Side-chain swaps in a nanobody against a Kitasatospora I42 family protease inhibitor

The site on this target, a protease inhibitor I42 family protein from an unclassified Kitasatospora, posed a problem of mixed chemistry. Its strands placed aliphatic and aromatic side chains beside polar and charged ones, so a binder had to cover nonpolar surface while leaving polar groups with water or a partner. All structures and binding effects described here were computed, and none was measured.

Target sequence: MTSVTAPTQFLVLSEADLDKPLQVQLNGLVVVDLETNPSIGSDWRYEPLIGVPEQFELLSDAELSGKTPGSSGAHTFLFRAVRPGGGELRFQHELRGKPDGKPIQFTIKVVQPNT

Starting nanobody: QVQLVESGGGLVQAGGSLRLSCAASGRTIRDLAVGWFRQAPGKEREIVGAIYVKRGITYYADSVRGRVTISRDYAQNTVYLQMNSLKPEDTAVYYCAADTPRRGLFDDGDDSDEYWGQGTQVTVSS

The two are predicted to dock like this:
Amino acid sequence: MTSVTAPTQFLVLSEADLDKPLQVQLNGLVVVDLETNPSIGSDWRYEPLIGVPEQFELLSDAELSGKTPGSSGAHTFLFRAVRPGGGELRFQHELRGKPDGKPIQFTIKVVQPNT
Amino acid sequence: QVQLVESGGGLVQAGGSLRLSCAASGRTIRDLAVGWFRQAPGKEREIVGAIYVKRGITYYADSVRGRVTISRDYAQNTVYLQMNSLKPEDTAVYYCAADTPRRGLFDDGDDSDEYWGQGTQVTVSS
Repeated sequence: MTSVTAPTQFLVLSEADLDKPLQVQLNGLVVVDLETNPSIGSDWRYEPLIGVPEQFELLSDAELSGKTPGSSGAHTFLFRAVRPGGGELRFQHELRGKPDGKPIQFTIKVVQPNT
Repeated sequence: QVQLVESGGGLVQAGGSLRLSCAASGRTIRDLAVGWFRQAPGKEREIVGAIYVKRGITYYADSVRGRVTISRDYAQNTVYLQMNSLKPEDTAVYYCAADTPRRGLFDDGDDSDEYWGQGTQVTVSS
């Protein structure tokens, strides 16, 4: 039996996608693109829930500064969907390394490809 | 609609290098997420690496980490896979695939369209 992995699906999320029902195929990639302001110490930390089976594996993350000092930047996280089922990606905004506000989360269902 | 065309494959000696190209048309690559995949005879297709072009964030599979680099060229609307220190085990058909990442506030499911190239053969001789 020859198994063919489905092509990679990308799902790109920002804060505008909070509270939306979201879906990605198994082995798909999820990009979370969150706005930062590094000049005032604004940043985001990935905060997985403890004791919950993980549907996503963090592959990498990167900060991109704005073009000029004081302009907004981005902290971009890249995940792979590794397990079918309902999953969450949870992030904590920080100011100067300390939590600022409640975590945000994306609820994303990982579905098996129909091949 | 996006069309993808791979090129740059061929025969190379072990230890050599090749650069594969994934030329896109129909959309700017800035709006795309691009993955490189390969399939050797008798094996499952596996991811080699990927790039979210807008931010330049990349991922590389462990089997190729340190030997490949994905880059982008907006003027040519092309994503490249640079492969160095090639081994006979890298022999495969290489594919690029792209998806149009969803962004914004749409609640209705405009499904991301998934696009594949036709593949390019890479053969690494001992």

Residues were numbered sequentially along each chain, not by an antibody scheme. Each step altered the working design, the best nanobody up to that point, and was compared with it.

Step 1. L105Y+D107E changed two CDR3 residues: L105 grazed target K20, and D107 had no stable partner. The pair was predicted to be tolerated, without gain, and was not kept. Y105 lay against target K20 and P21 while E107 stayed free, so the ring's added contact apparently counted for little.

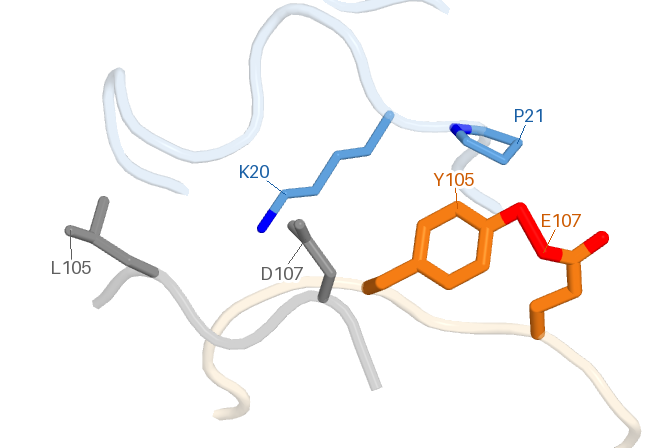
L105Y+D107E near target K20 and P21, with old side chains gray, new ones orange and target residues blue. Here and below, any dashes link polar atoms that lie close in one sampled model; some don't hold up in repeat predictions, and the text doesn't count them.

Step 2. Y52I+R55S altered CDR2, where Y52 rested on target V12 and V31, and R55 lay across target L64, A74 and T76 and formed a salt bridge with target D33. The variant scored level with the working design, which was retained. In a shifted pose, I52 met target V31 and T76, and S55 made no lasting contact. Nonpolar packing by isoleucine may have offset the lost arginine contacts.

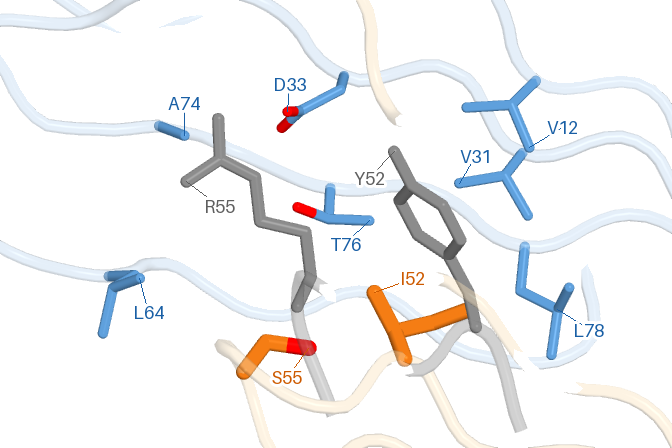
Y52I+R55S with target V12, V31, D33 and T76.

Step 3. Y52S+R55K replaced the same ring on the target's valines and the same partner of target D33. The modelled interface deteriorated, and the pair was dropped. No reliable pose emerged. Lysine preserved the charge, which suggested that the loss of nonpolar bulk at position 52 mattered, although neither swap was isolated.

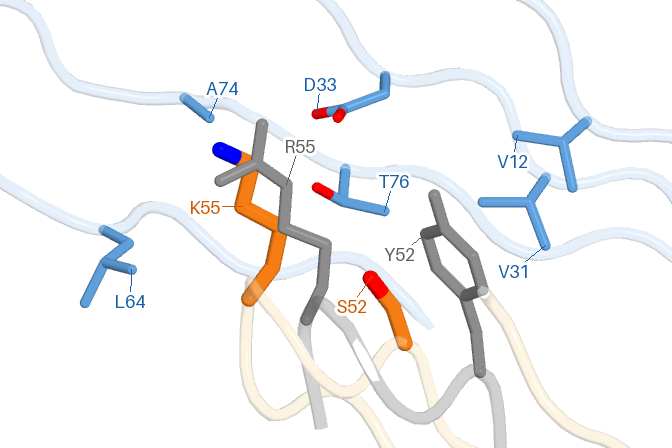
Y52S+R55K with target V12, V31 and D33.

Step 4. V34K+R102K exchanged CDR1 V34, which brushed target F10, and CDR3 R102, which brushed target L11 and V12. This was computed to be unfavorable and was set aside. Both lysines kept those light contacts, K102 also grazed target L13, and binder F106 settled against target P21. The contacts did not explain the decline.

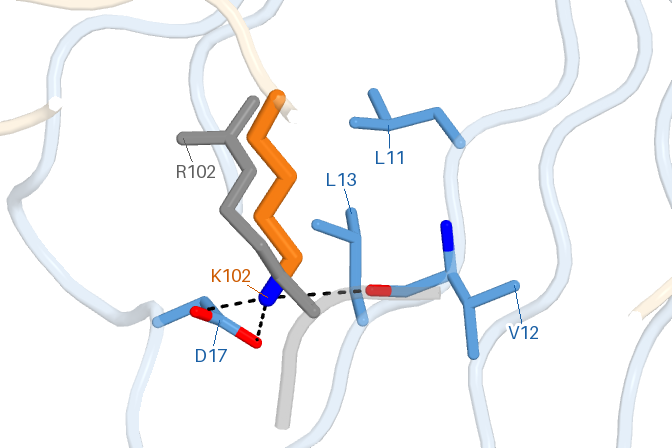
R102K beside target L11, V12, L13 and D17.

Step 5. A33I+D107P replaced CDR1 A33, which sat on target F10, and the unengaged D107 in CDR3. The modelled interface improved, and both swaps entered the working design. I33 reached target V12 and V31 as well as F10, while P107 only skimmed target Q23. The larger branched side chain plausibly filled the nonpolar patch better, but proline could also have helped by stiffening the loop.

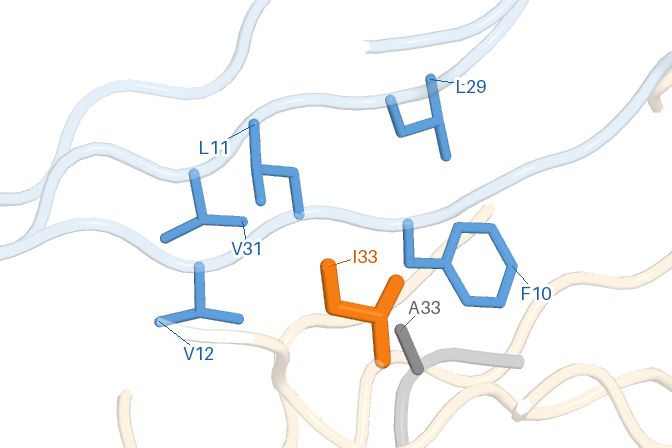
A33I among target F10, V12 and V31.

Step 6. Y59L removed a CDR2 ring that leaned on the target's L59. The variant scored far below the working design and was discarded. It could not be placed on the target with confidence. Because leucine is also hydrophobic, the position probably needed tyrosine's reach, flat shape or hydroxyl.

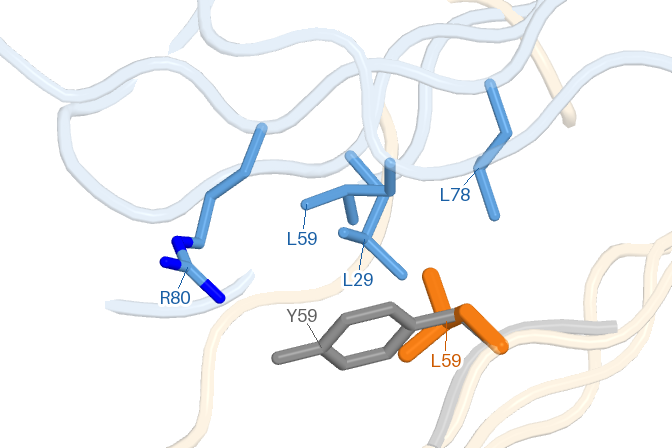
Y59L overlaid on the earlier pose, with target L29, L59, L78 and R80.

Step 7. R103K+L105M changed CDR3, where R103 formed a salt bridge with target D17 and L105 lightly touched target P21, L22 and Q23. Predicted binding was essentially unchanged, and neither swap was kept. The pose moved, with K103 retaining the bridge and hydrogen bonding to the backbone of target V12, and M105 grazing target P21 and Q23. Conserving both charge and nonpolar character probably explained the tolerance.

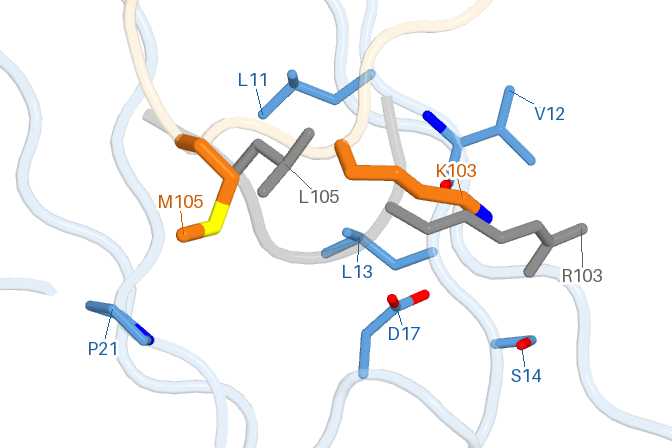
R103K+L105M near target V12, D17 and P21.

Step 8. G35Q+R55Q replaced CDR1 G35, in faint contact with target F10, and the arginine paired with target D33. The combination was predicted to impair binding and was rejected. Q35 pressed on target F10 and binder I47 met target T8, but Q55 held only target T76. Binder Y52 also lost target V12, and binder R103 its bridge to target D17. These losses, including both salt bridges, seemed to outweigh the new packing.

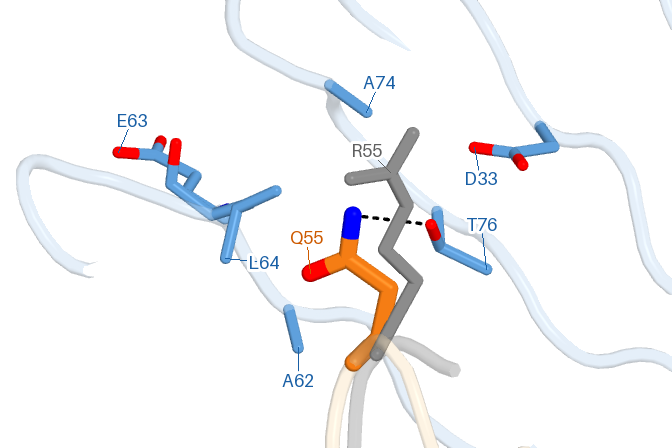
R55Q with target D33, L64, A74 and T76.

Step 9. D99V substituted a CDR3 aspartate that lay against target F10. The swap was predicted to be severely damaging and was not adopted. With no dependable pose, contacts offered no explanation. A nonpolar group might have been expected to suit phenylalanine, but the aspartate may have supported the shape of CDR3.

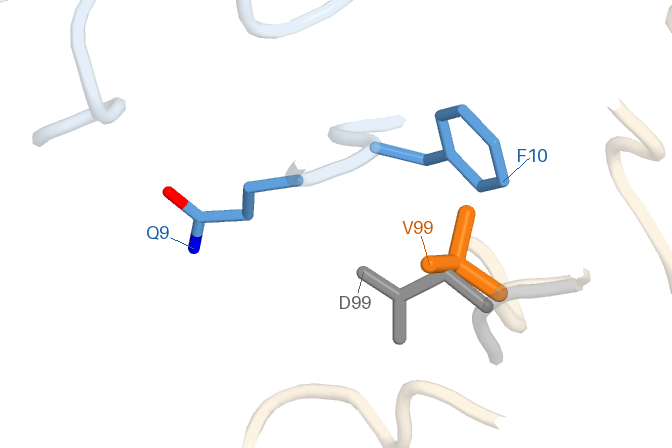
D99V overlaid on the earlier pose, with target Q9 and F10.

Step 10. R103Y+S112G exchanged the CDR3 arginine bridged to target D17 and a serine in the same loop with no steady partner. The variant scored above the working design and replaced it. The pose shifted, leaving Y103 just touching target Q9 and F10 and G112 unengaged. The salt bridge was thus dispensable here, and the gain may have come from repositioning, since the new contacts were sparse.

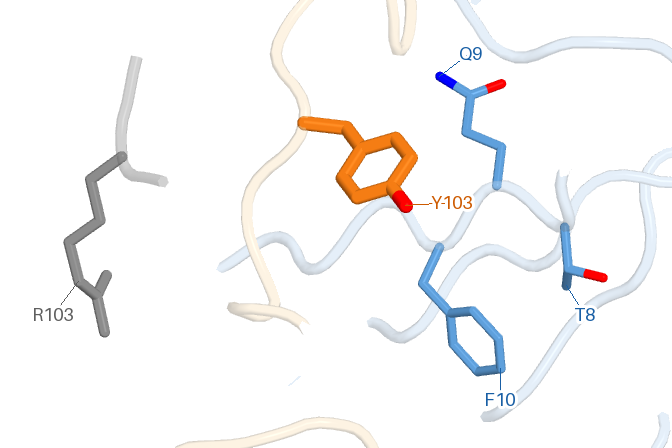
R103Y near target T8, Q9 and F10.

Step 11. P101S+P107D removed two CDR3 prolines. P101 rested on target V12 and shared a backbone hydrogen bond with it, while P107 contacted target P7 and Q25. The change was computed to be neutral, and the prolines stayed. S101 disengaged, but binder R102 took over both interactions with target V12, binder Y103 hydrogen bonded to target D17, and D107 kept target P7. Neighboring residues apparently compensated.

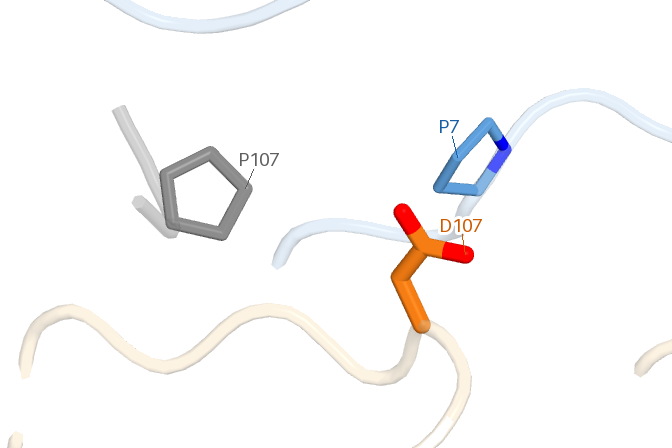
P107D beside target P7.

Step 12. T58A trimmed a CDR2 threonine in marginal contact with target S60 and L78. It was predicted to be advantageous and was carried forward. A58 made the same faint contacts, which left the gain unexplained. An indirect effect on the flanking binder residues I57 and Y59 was one possibility.

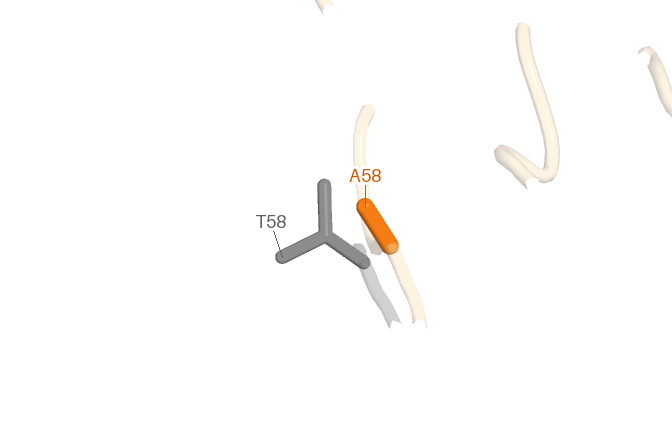
T58A, with no target residue close enough to be drawn.

Step 13. Y59R+L105H replaced Y59, which by now lay on target L29 and L59 and hydrogen bonded to target R80, and L105, which skimmed target T8, Q9 and Q25. The modelled interface deteriorated sharply, and the pair was discarded. The pose was uncertain. Arginine might have been repelled by target R80, but step 6 suggested that losing the tyrosine was damaging enough.

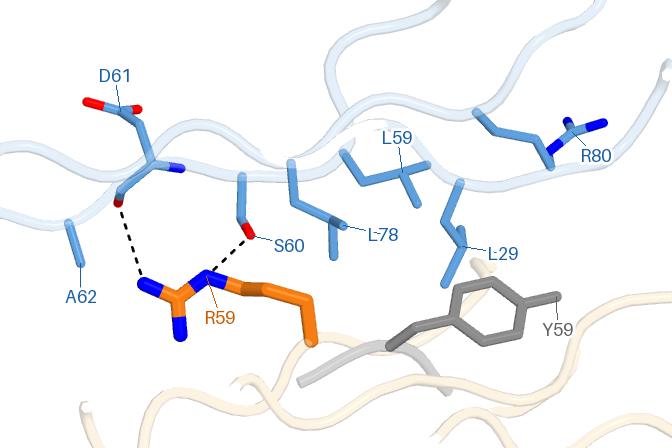
Y59R with target L29, L59, L78 and R80.

Step 14. R55T shortened the CDR2 side chain that bridged to target D33 and covered target A74 and T76. The swap was computed to be unfavorable, so arginine remained. T55 contacted and hydrogen bonded to target T76, and binder K54 picked up a salt bridge with target D33. This apparently fell short of arginine's combined reach and charge, although its loss had been tolerated alongside Y52I in step 2.

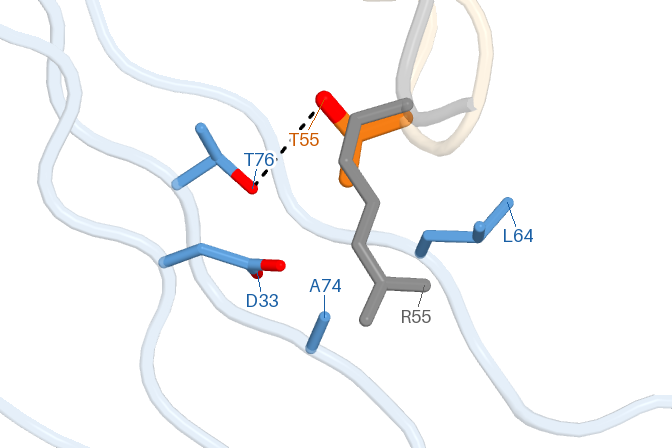
R55T with target D33, A74 and T76.

Step 15. Y52K+Y103F changed Y52, then seated on target F10 and V12, and Y103, which no longer had a stable contact. The pair was predicted to impair binding greatly and was dropped. No trustworthy pose was obtained. Placing a charge on the nonpolar patch was the likelier cause, in keeping with steps 2 and 3, but the swaps were not separated.

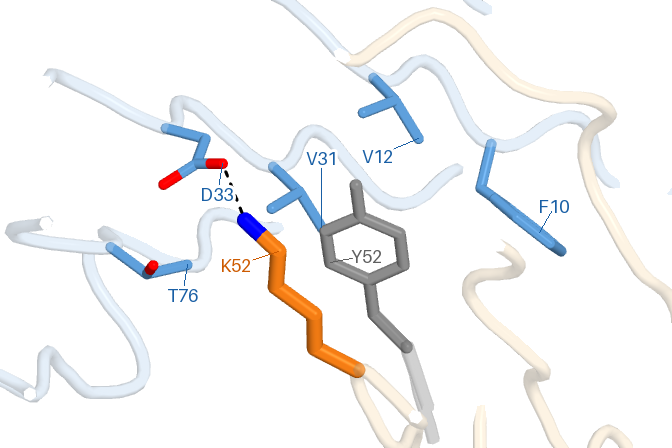
Y52K among target F10, V12 and V31.

Step 16. I57S+F106Y altered CDR2 I57, which nestled against target D61, T76, F77 and L78, and CDR3 F106, which brushed target P7 and T8. The variant scored far below the working design and was not kept. Its placement was unresolved. A small polar serine probably could not cover the strand surface as isoleucine had, though a contribution from F106Y was not excluded.

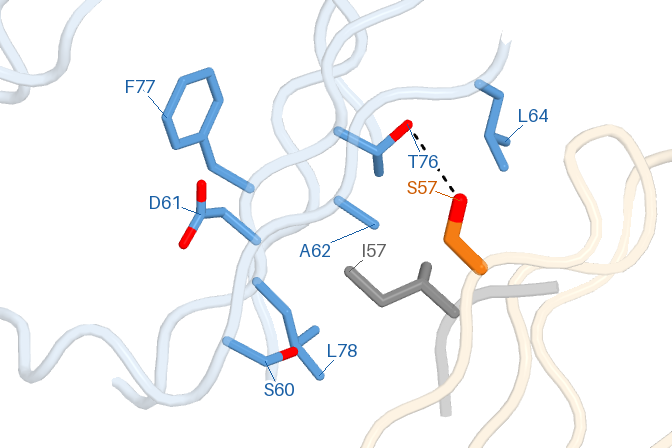
I57S with target D61, T76, F77 and L78.

Step 17. Y59L was applied to the updated working design, in which the tyrosine contacted target L29, L59 and R80. It was computed to be strongly unfavorable and was rejected. Again there was no reliable pose, consistent with a need for the ring, its hydroxyl or both.

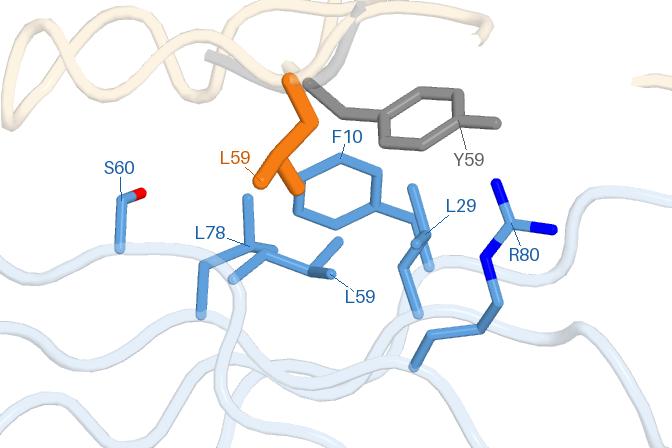
Y59L overlaid on the earlier pose, with target F10, L29, L59 and R80.

The best design overall came from step 12 and carried A33I+T58A+R103Y+D107P+S112G. It scored far above the starting nanobody, and its interface was predicted with confidence.

Final nanobody: QVQLVESGGGLVQAGGSLRLSCAASGRTIRDLIVGWFRQAPGKEREIVGAIYVKRGIAYYADSVRGRVTISRDYAQNTVYLQMNSLKPEDTAVYYCAADTPRYGLFPDGDDGDEYWGQGTQVTVSS

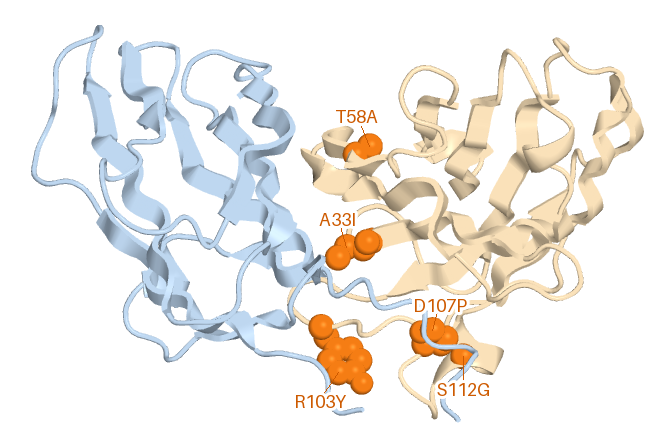
The final complex, with the target pale blue, the binder pale orange and side chains that differ from the start as orange spheres.

The predictions favored nonpolar cover for target F10 and V12, supplied by binder I33, A50, Y52 and P101, with framework E44 meeting target S3 in a loop. In CDR2 they also favored a long cationic side chain at 55 for target D33, a branched hydrophobic one at 57 for target T76 to L78, and tyrosine at 59 for target L29, L59 and R80. Alanine was preferred to threonine at binder position 58, and aspartate to valine at 99, for reasons the contacts did not show. CDR3 positions 101, 103, 105 and 107 accepted varied chemistry. The clearest changes to avoid were replacing binder Y59, putting valine at 99 and shortening R55 on its own. Paired swaps also argued, less directly, against serine or lysine at 52 and serine at 57.